# Side-chain substitutions in a minibinder against a bacterial iron-only hydrogenase system regulator

The site on this bacterial iron-only hydrogenase system regulator posed a mixed chemical problem. Its β-strands displayed aliphatic side chains and glycines, bordered by lysines and arginines, and one strand offered backbone groups for hydrogen bonding. A binder had to cover the nonpolar surface while compensating any polar groups that it removed from water.

Target sequence: METRVALIGILIDDPDAVEKVNQILHQSSRWIVGRMGIPYHARNINIISVVVDAPQDEISRMSGLIGKLSGVTAKIAYAKLPNHEA

Starting sequence of the 66-residue minibinder: GEEFEGAQGYVSFTDKDLLPAAKKFKAKVRKFLKERAEKGEDDPEEILDDVLKMQKGFVEKLFKNQ

The starting design paired one strand with target residues Val33 to Gly37 and laid two helices across the neighboring surface. Each mutant was made from the best design so far and compared with it. All structures and binding effects were computed rather than measured, and may be mistaken.

## p.Asp42Lys

Binder Asp42, in the loop between the helices, formed a salt bridge with target Arg43 and a hydrogen bond with target Tyr40. Reversing its charge was predicted to be neutral, and the substitution was not kept. Lysine still lay against Arg43 but made neither polar interaction, suggesting that these bonds added little net stability.

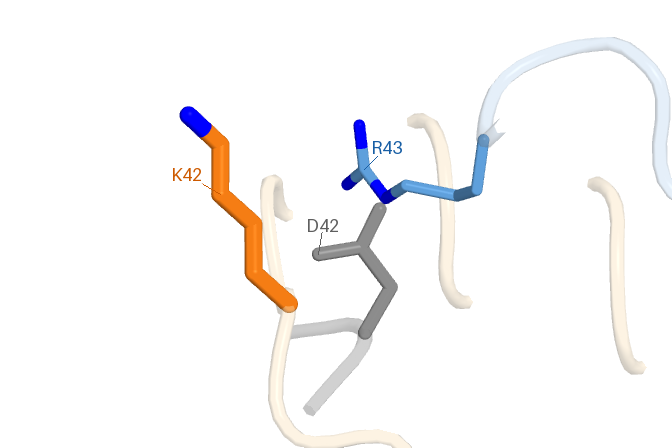
Binder p.Asp42Lys beside target Arg43, with the old binder laid onto the new pose, the old side chain gray, the new one orange and the target blue. Dashes in these pictures mark polar contacts in a single prediction; the discussion ignores those that don't recur across predictions.

## p.Arg30Ile

In the first helix, binder Arg30 only grazed target Ile38. The calculation neither favored nor disfavored isoleucine, so arginine stayed. The new side chain made equally marginal contact, and probably sat too far out for its hydrophobicity to matter.

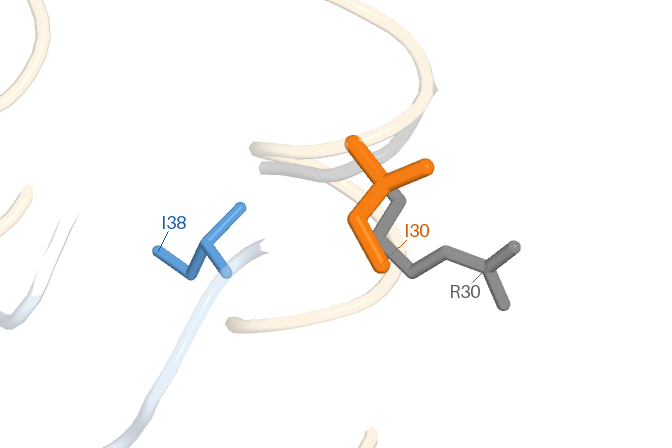
Binder p.Arg30Ile with target Ile38.

## p.Leu48Trp

Binder Leu48, in the second helix, rested against target Gly9, Leu11, Thr73 and Lys75. The tryptophan mutant was predicted to bind more weakly and was discarded. It could not be placed reliably on the target, leaving its contacts uncertain. The rigid indole may have been too large for the space over Gly9.

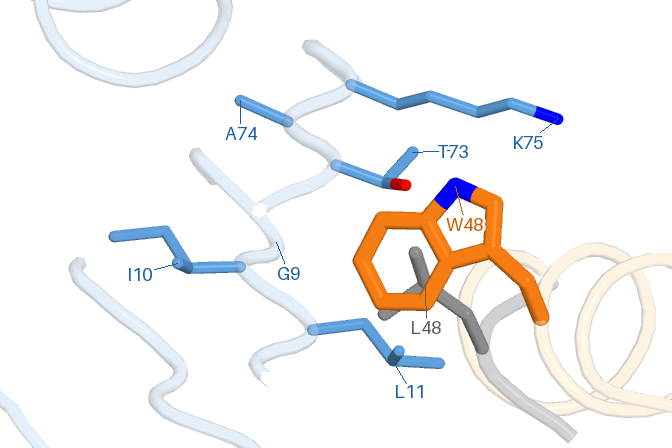
Binder p.Leu48Trp with target Gly9, Leu11, Thr73 and Lys75.

## p.Phe25Ile

Binder Phe25 contacted target Met36 from the first helix. Isoleucine was predicted to be tolerated, without a gain that warranted keeping it. It scarcely reached Met36, but binder Val11 now met that methionine and binder Phe13 met target Val51. This redistributed packing may have offset the loss of the ring.

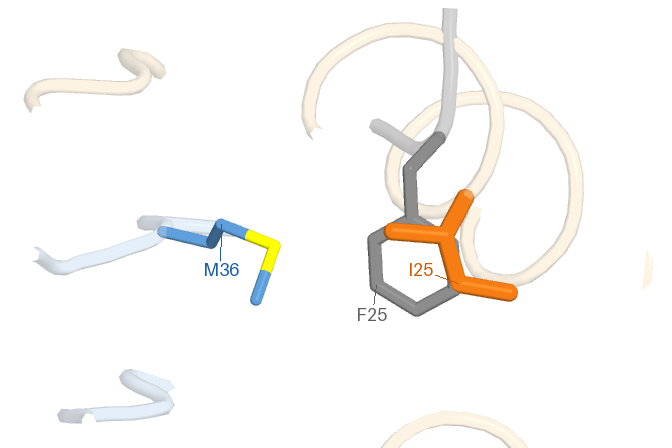
Binder p.Phe25Ile with target Met36.

## p.Gln55Asn

From the second helix, binder Gln55 touched target Leu7 and Ser49 and hydrogen-bonded to the serine. Shortening it to asparagine was predicted to improve binding, and this mutant became the best design so far. Asn55 retained only the Leu7 contact in this model, while binder Arg30 settled against target Ile38. The shorter amide may have fitted more easily between helix and sheet, although the contacts did not clearly explain the gain.

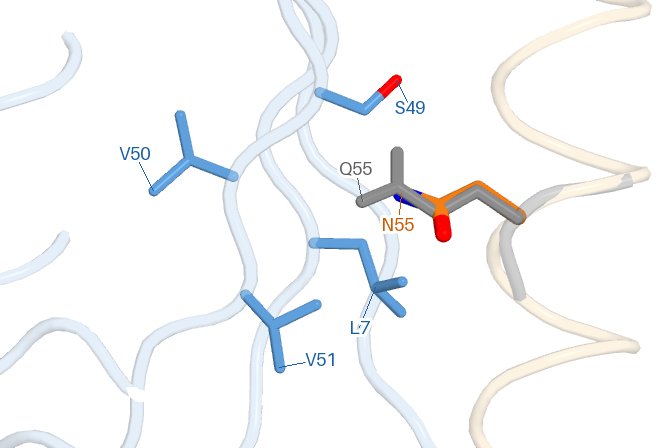
Binder p.Gln55Asn with target Leu7, Ser49, Val50 and Val51.

## p.Lys26His

Binder Lys26, in the first helix, lay across target Met36 and Ile38. Histidine was favored by the calculation and was carried forward alongside Asn55. It preserved both contacts and added a hydrogen bond to the backbone of target Gly37. Imidazole holds its polar atoms on a compact, rigid ring, so the benefit plausibly came from positioning that bond well.

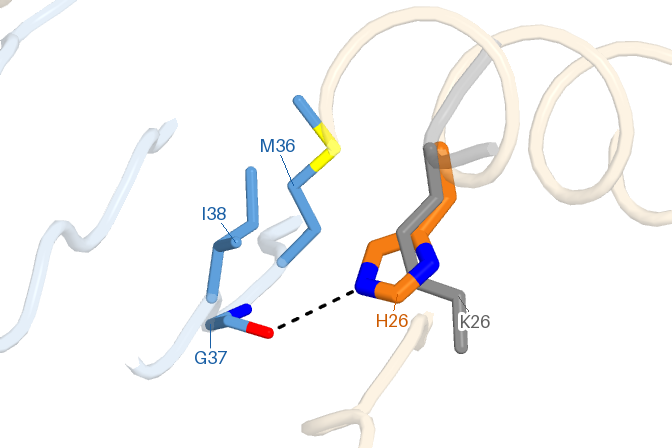
Binder p.Lys26His with target Met36, Gly37 and Ile38.

## p.Tyr10Trp, p.Asp49Ser and p.Leu52Gln

Three binder residues changed together. Tyr10, in the strand, ran along target Arg35 to Gly37 and hydrogen-bonded to the arginine. In the second helix, Asp49 formed a salt bridge with target Lys75, and Leu52 contacted target Leu7, Lys75 and Ala77. The combination was predicted to impair binding and was dropped.

Trp10 kept the backbone pairing and reached target Ile48 but lost the bond to Arg35, while Ser49 gave up the salt bridge. Gln52 hydrogen-bonded to the target backbone at Leu7, Gly9 and Lys75. Those bonds may not have repaid the cost of burying an amide, but the effect could not be assigned to any one substitution.

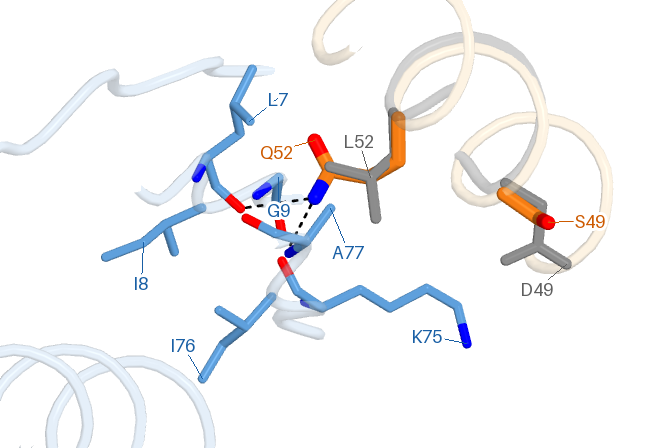
Binder p.Leu52Gln and p.Asp49Ser with target Leu7 to Gly9 and Lys75 to Ala77.

## p.Phe63Tyr

Near the end of the second helix, binder Phe63 leaned on target Leu81. Adding a hydroxyl was predicted to leave binding about the same, and phenylalanine was retained. Tyr63 kept the leucine contact and reached target His84, while a hydrogen bond between binder Asn55 and target Ser49, present in the parent model, disappeared. The added peripheral contact apparently offered little.

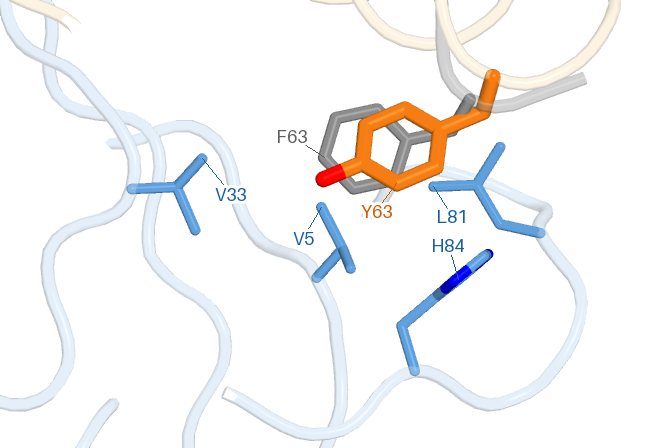
Binder p.Phe63Tyr with target Val5, Val33, Leu81 and His84.

## p.Phe63Ile

The same binder ring beside target Leu81 was next replaced with isoleucine. This was predicted to be neutral and was not adopted. Ile63 contacted target Leu81 and Pro82, and binder Asn55 again lost its bond to target Ser49. The position seemed to accept either aromatic or aliphatic cover for the leucine.

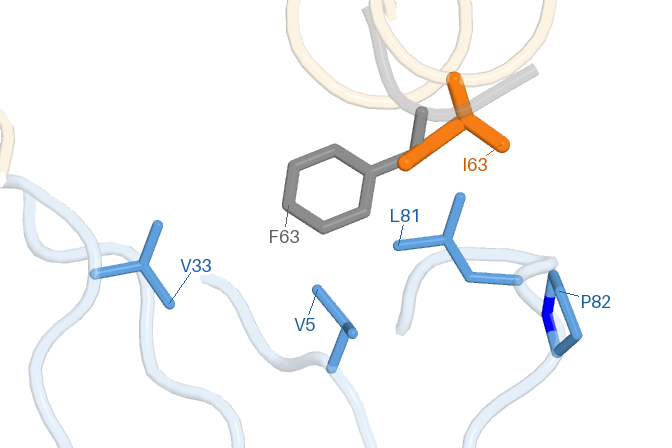
Binder p.Phe63Ile with target Val5, Val33, Leu81 and Pro82.

## p.Gly9Ser, p.Thr14Lys and p.Asp49Asn

In the loops flanking the binder strand, Gly9 brushed target Gly37 and Pro39, and Thr14 hydrogen-bonded to the backbone of target Val33. Binder Asp49 was paired with target Lys75. With all three replaced, the mutant was predicted to bind more tightly and became the best design so far.

Lys14 kept the backbone pairing with Val33, lay against target Ile32 and hydrogen-bonded to the target backbone at Ser29, Arg30 and Ile32. Asn49 exchanged the salt bridge for a hydrogen bond to Lys75, and Ser9 remained marginal. Binder Phe13 also gained contact with target Met36 and Val51. An ammonium group suits the exposed carbonyls at a helix end, making Lys14 a plausible contributor, although its effect was not isolated.

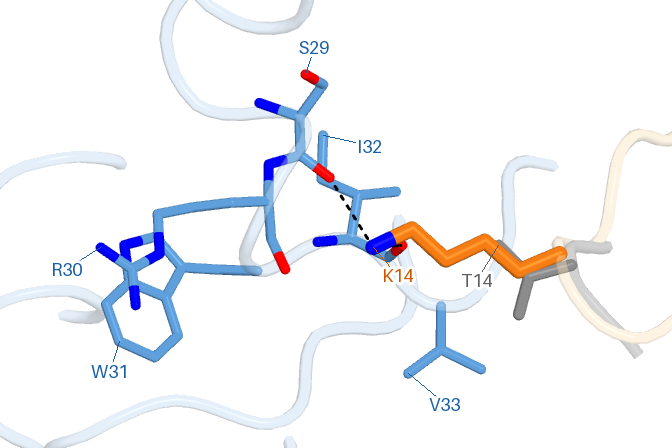
Binder p.Thr14Lys with target Ser29 to Val33.

## p.Glu60Leu

Binder Glu60, in the second helix, contacted target Ala79 and Lys80 and hydrogen-bonded to the Lys80 backbone. Leucine was predicted to be severely damaging and was rejected. It touched only Ala79, and several contacts shifted elsewhere. The carboxylate had probably anchored this target loop, and complemented its positive charge, in a way that a hydrocarbon could not.

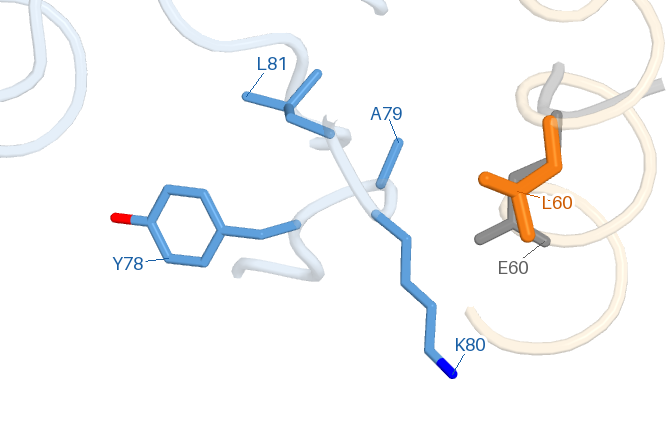
Binder p.Glu60Leu with target Tyr78 to Leu81.

## p.Val11Phe

Binder Val11 projected from the strand onto target Met36. The calculation strongly disfavored phenylalanine, so valine stayed. Phe11 still touched the methionine, but binder Phe13, Leu52 and Asn55 lost contact with target Val51, Gly9 and Met36, respectively. The larger ring may have acted as a wedge that disturbed the seating of both the strand and the second helix.

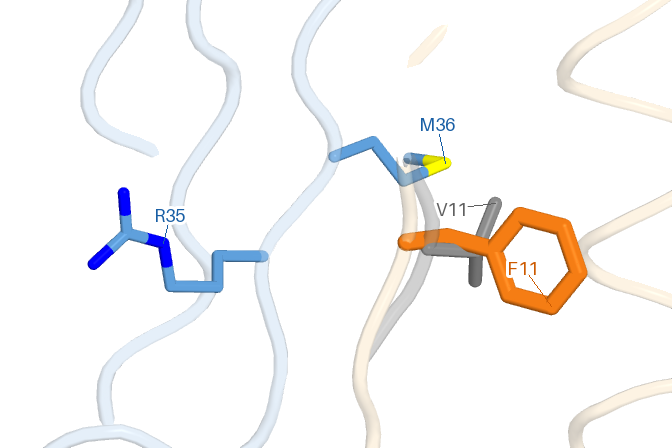
Binder p.Val11Phe with target Arg35 and Met36.

## p.Leu52Lys

Binder Leu52 occupied the space among target Leu7, Gly9, Lys75 and Ala77. With lysine there, the design was predicted to bind far more weakly and was set aside. Only the Lys75 contact survived at this position, and the salt bridge from binder Glu45 to Lys75 was lost. The likely cause was a positive charge placed on a nonpolar patch beside another lysine. The earlier mutant containing Gln52 was also consistent with a preference for hydrocarbon here.

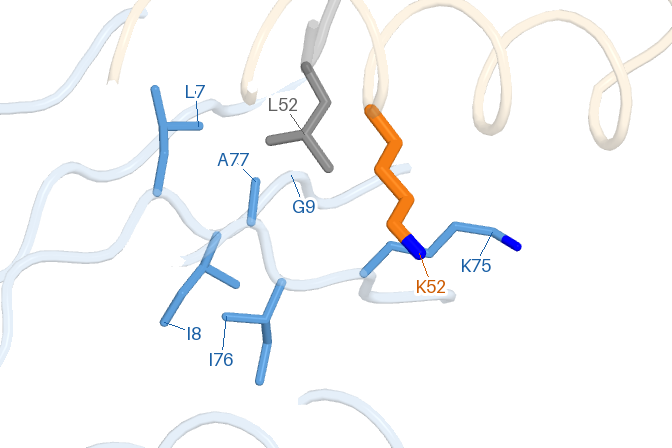
Binder p.Leu52Lys with target Leu7 to Gly9 and Lys75 to Ala77.

## p.Leu48Met

In the best design so far, binder Leu48 covered target Gly9, Ile10, Leu11, Thr73 and Lys75. Methionine was predicted to be tolerated but no better, and leucine remained. Met48 held Leu11, Thr73 and Lys75 while releasing Gly9 and Ile10. A flexible chain of similar volume apparently fitted where tryptophan had not.

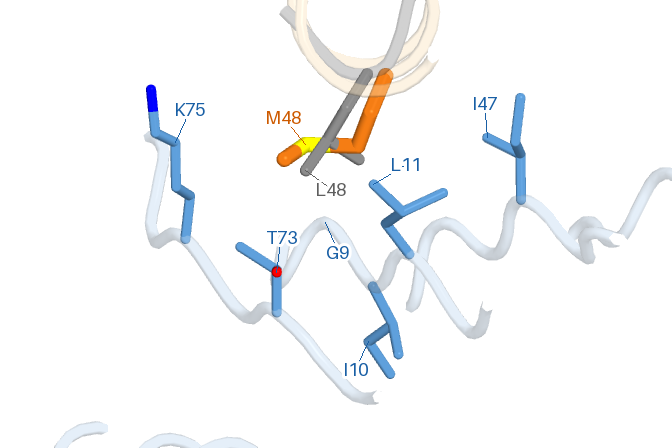
Binder p.Leu48Met with target Gly9 to Leu11, Ile47, Thr73 and Lys75.

## p.His26Gln

Binder His26 touched target Met36 and Ile38 and bonded to the target backbone at Gly37. Glutamine produced no appreciable change in predicted binding and was not carried forward. It lost the packing but kept the hydrogen bond, supporting the inference that this bond mattered more than the ring itself.

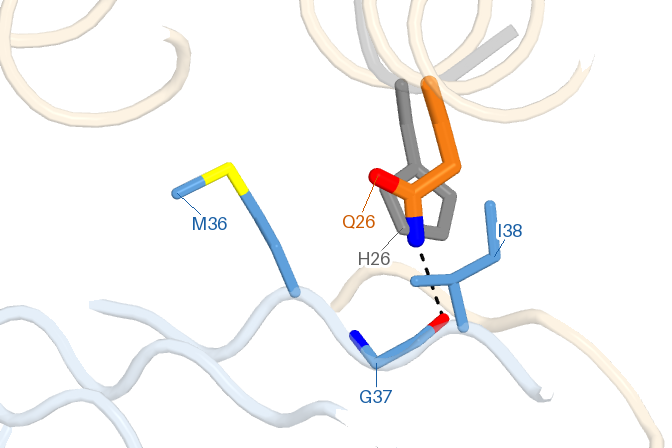
Binder p.His26Gln with target Met36, Gly37 and Ile38.

## p.Ala7Val

Binder Ala7, in the loop before the strand, made only glancing contact with target Pro39 and His41. Valine was predicted to be neutral, and alanine was kept. Val7 found no consistent partner on the target, presumably leaving its extra bulk outside the interface.

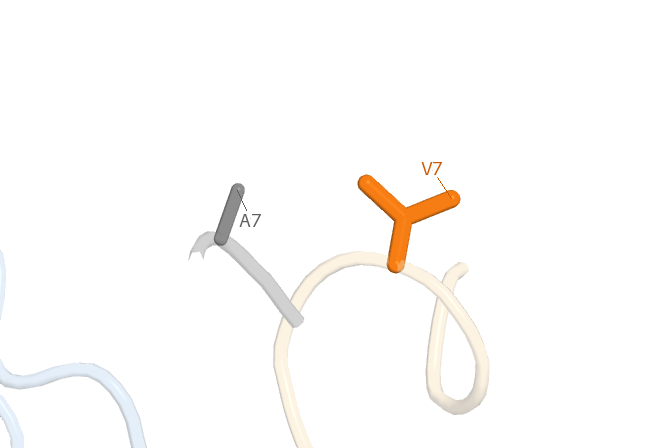
Binder p.Ala7Val, with the old binder laid onto the new pose and no target residue near enough to be drawn.

## The resulting design and the preferences of the site

The best design overall carried p.Gly9Ser, p.Thr14Lys, p.Lys26His, p.Asp49Asn and p.Gln55Asn. The calculation favored it by a large margin over the starting design, and its interface was modelled with confidence.

Final sequence: GEEFEGAQSYVSFKDKDLLPAAKKFHAKVRKFLKERAEKGEDDPEEILNDVLKMNKGFVEKLFKNQ

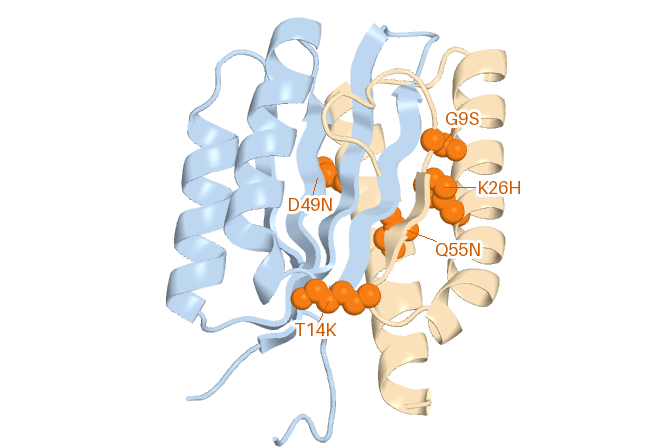
The whole final complex, with the target pale blue, the binder pale orange and side chains that differ from the start as orange spheres.

The predictions favored a binder whose residues 10 to 14 paired with the target backbone from Val33 to Gly37, supported by closely fitted nonpolar side chains. These included a small valine at binder position 11 against target Met36, leucine or methionine at 48 against target Leu11, and leucine at 52 between target Leu7 and Ala77.

Around that core, the favored polar groups mostly engaged the target backbone: glutamate at binder position 60 with Lys80, histidine or glutamine at 26 with Gly37, and possibly lysine at 14 with the helix end near Ser29. Lys14 was tested only together with binder Ser9 and Asn49. Asparagine was preferred to glutamine at binder position 55, whereas positions 7, 25, 30, 42 and 63 were indifferent to the substitutions tried. The predictions argued against bulky aromatics at binder positions 11 and 48, a positive charge at 52, and a hydrocarbon in place of the carboxylate at 60.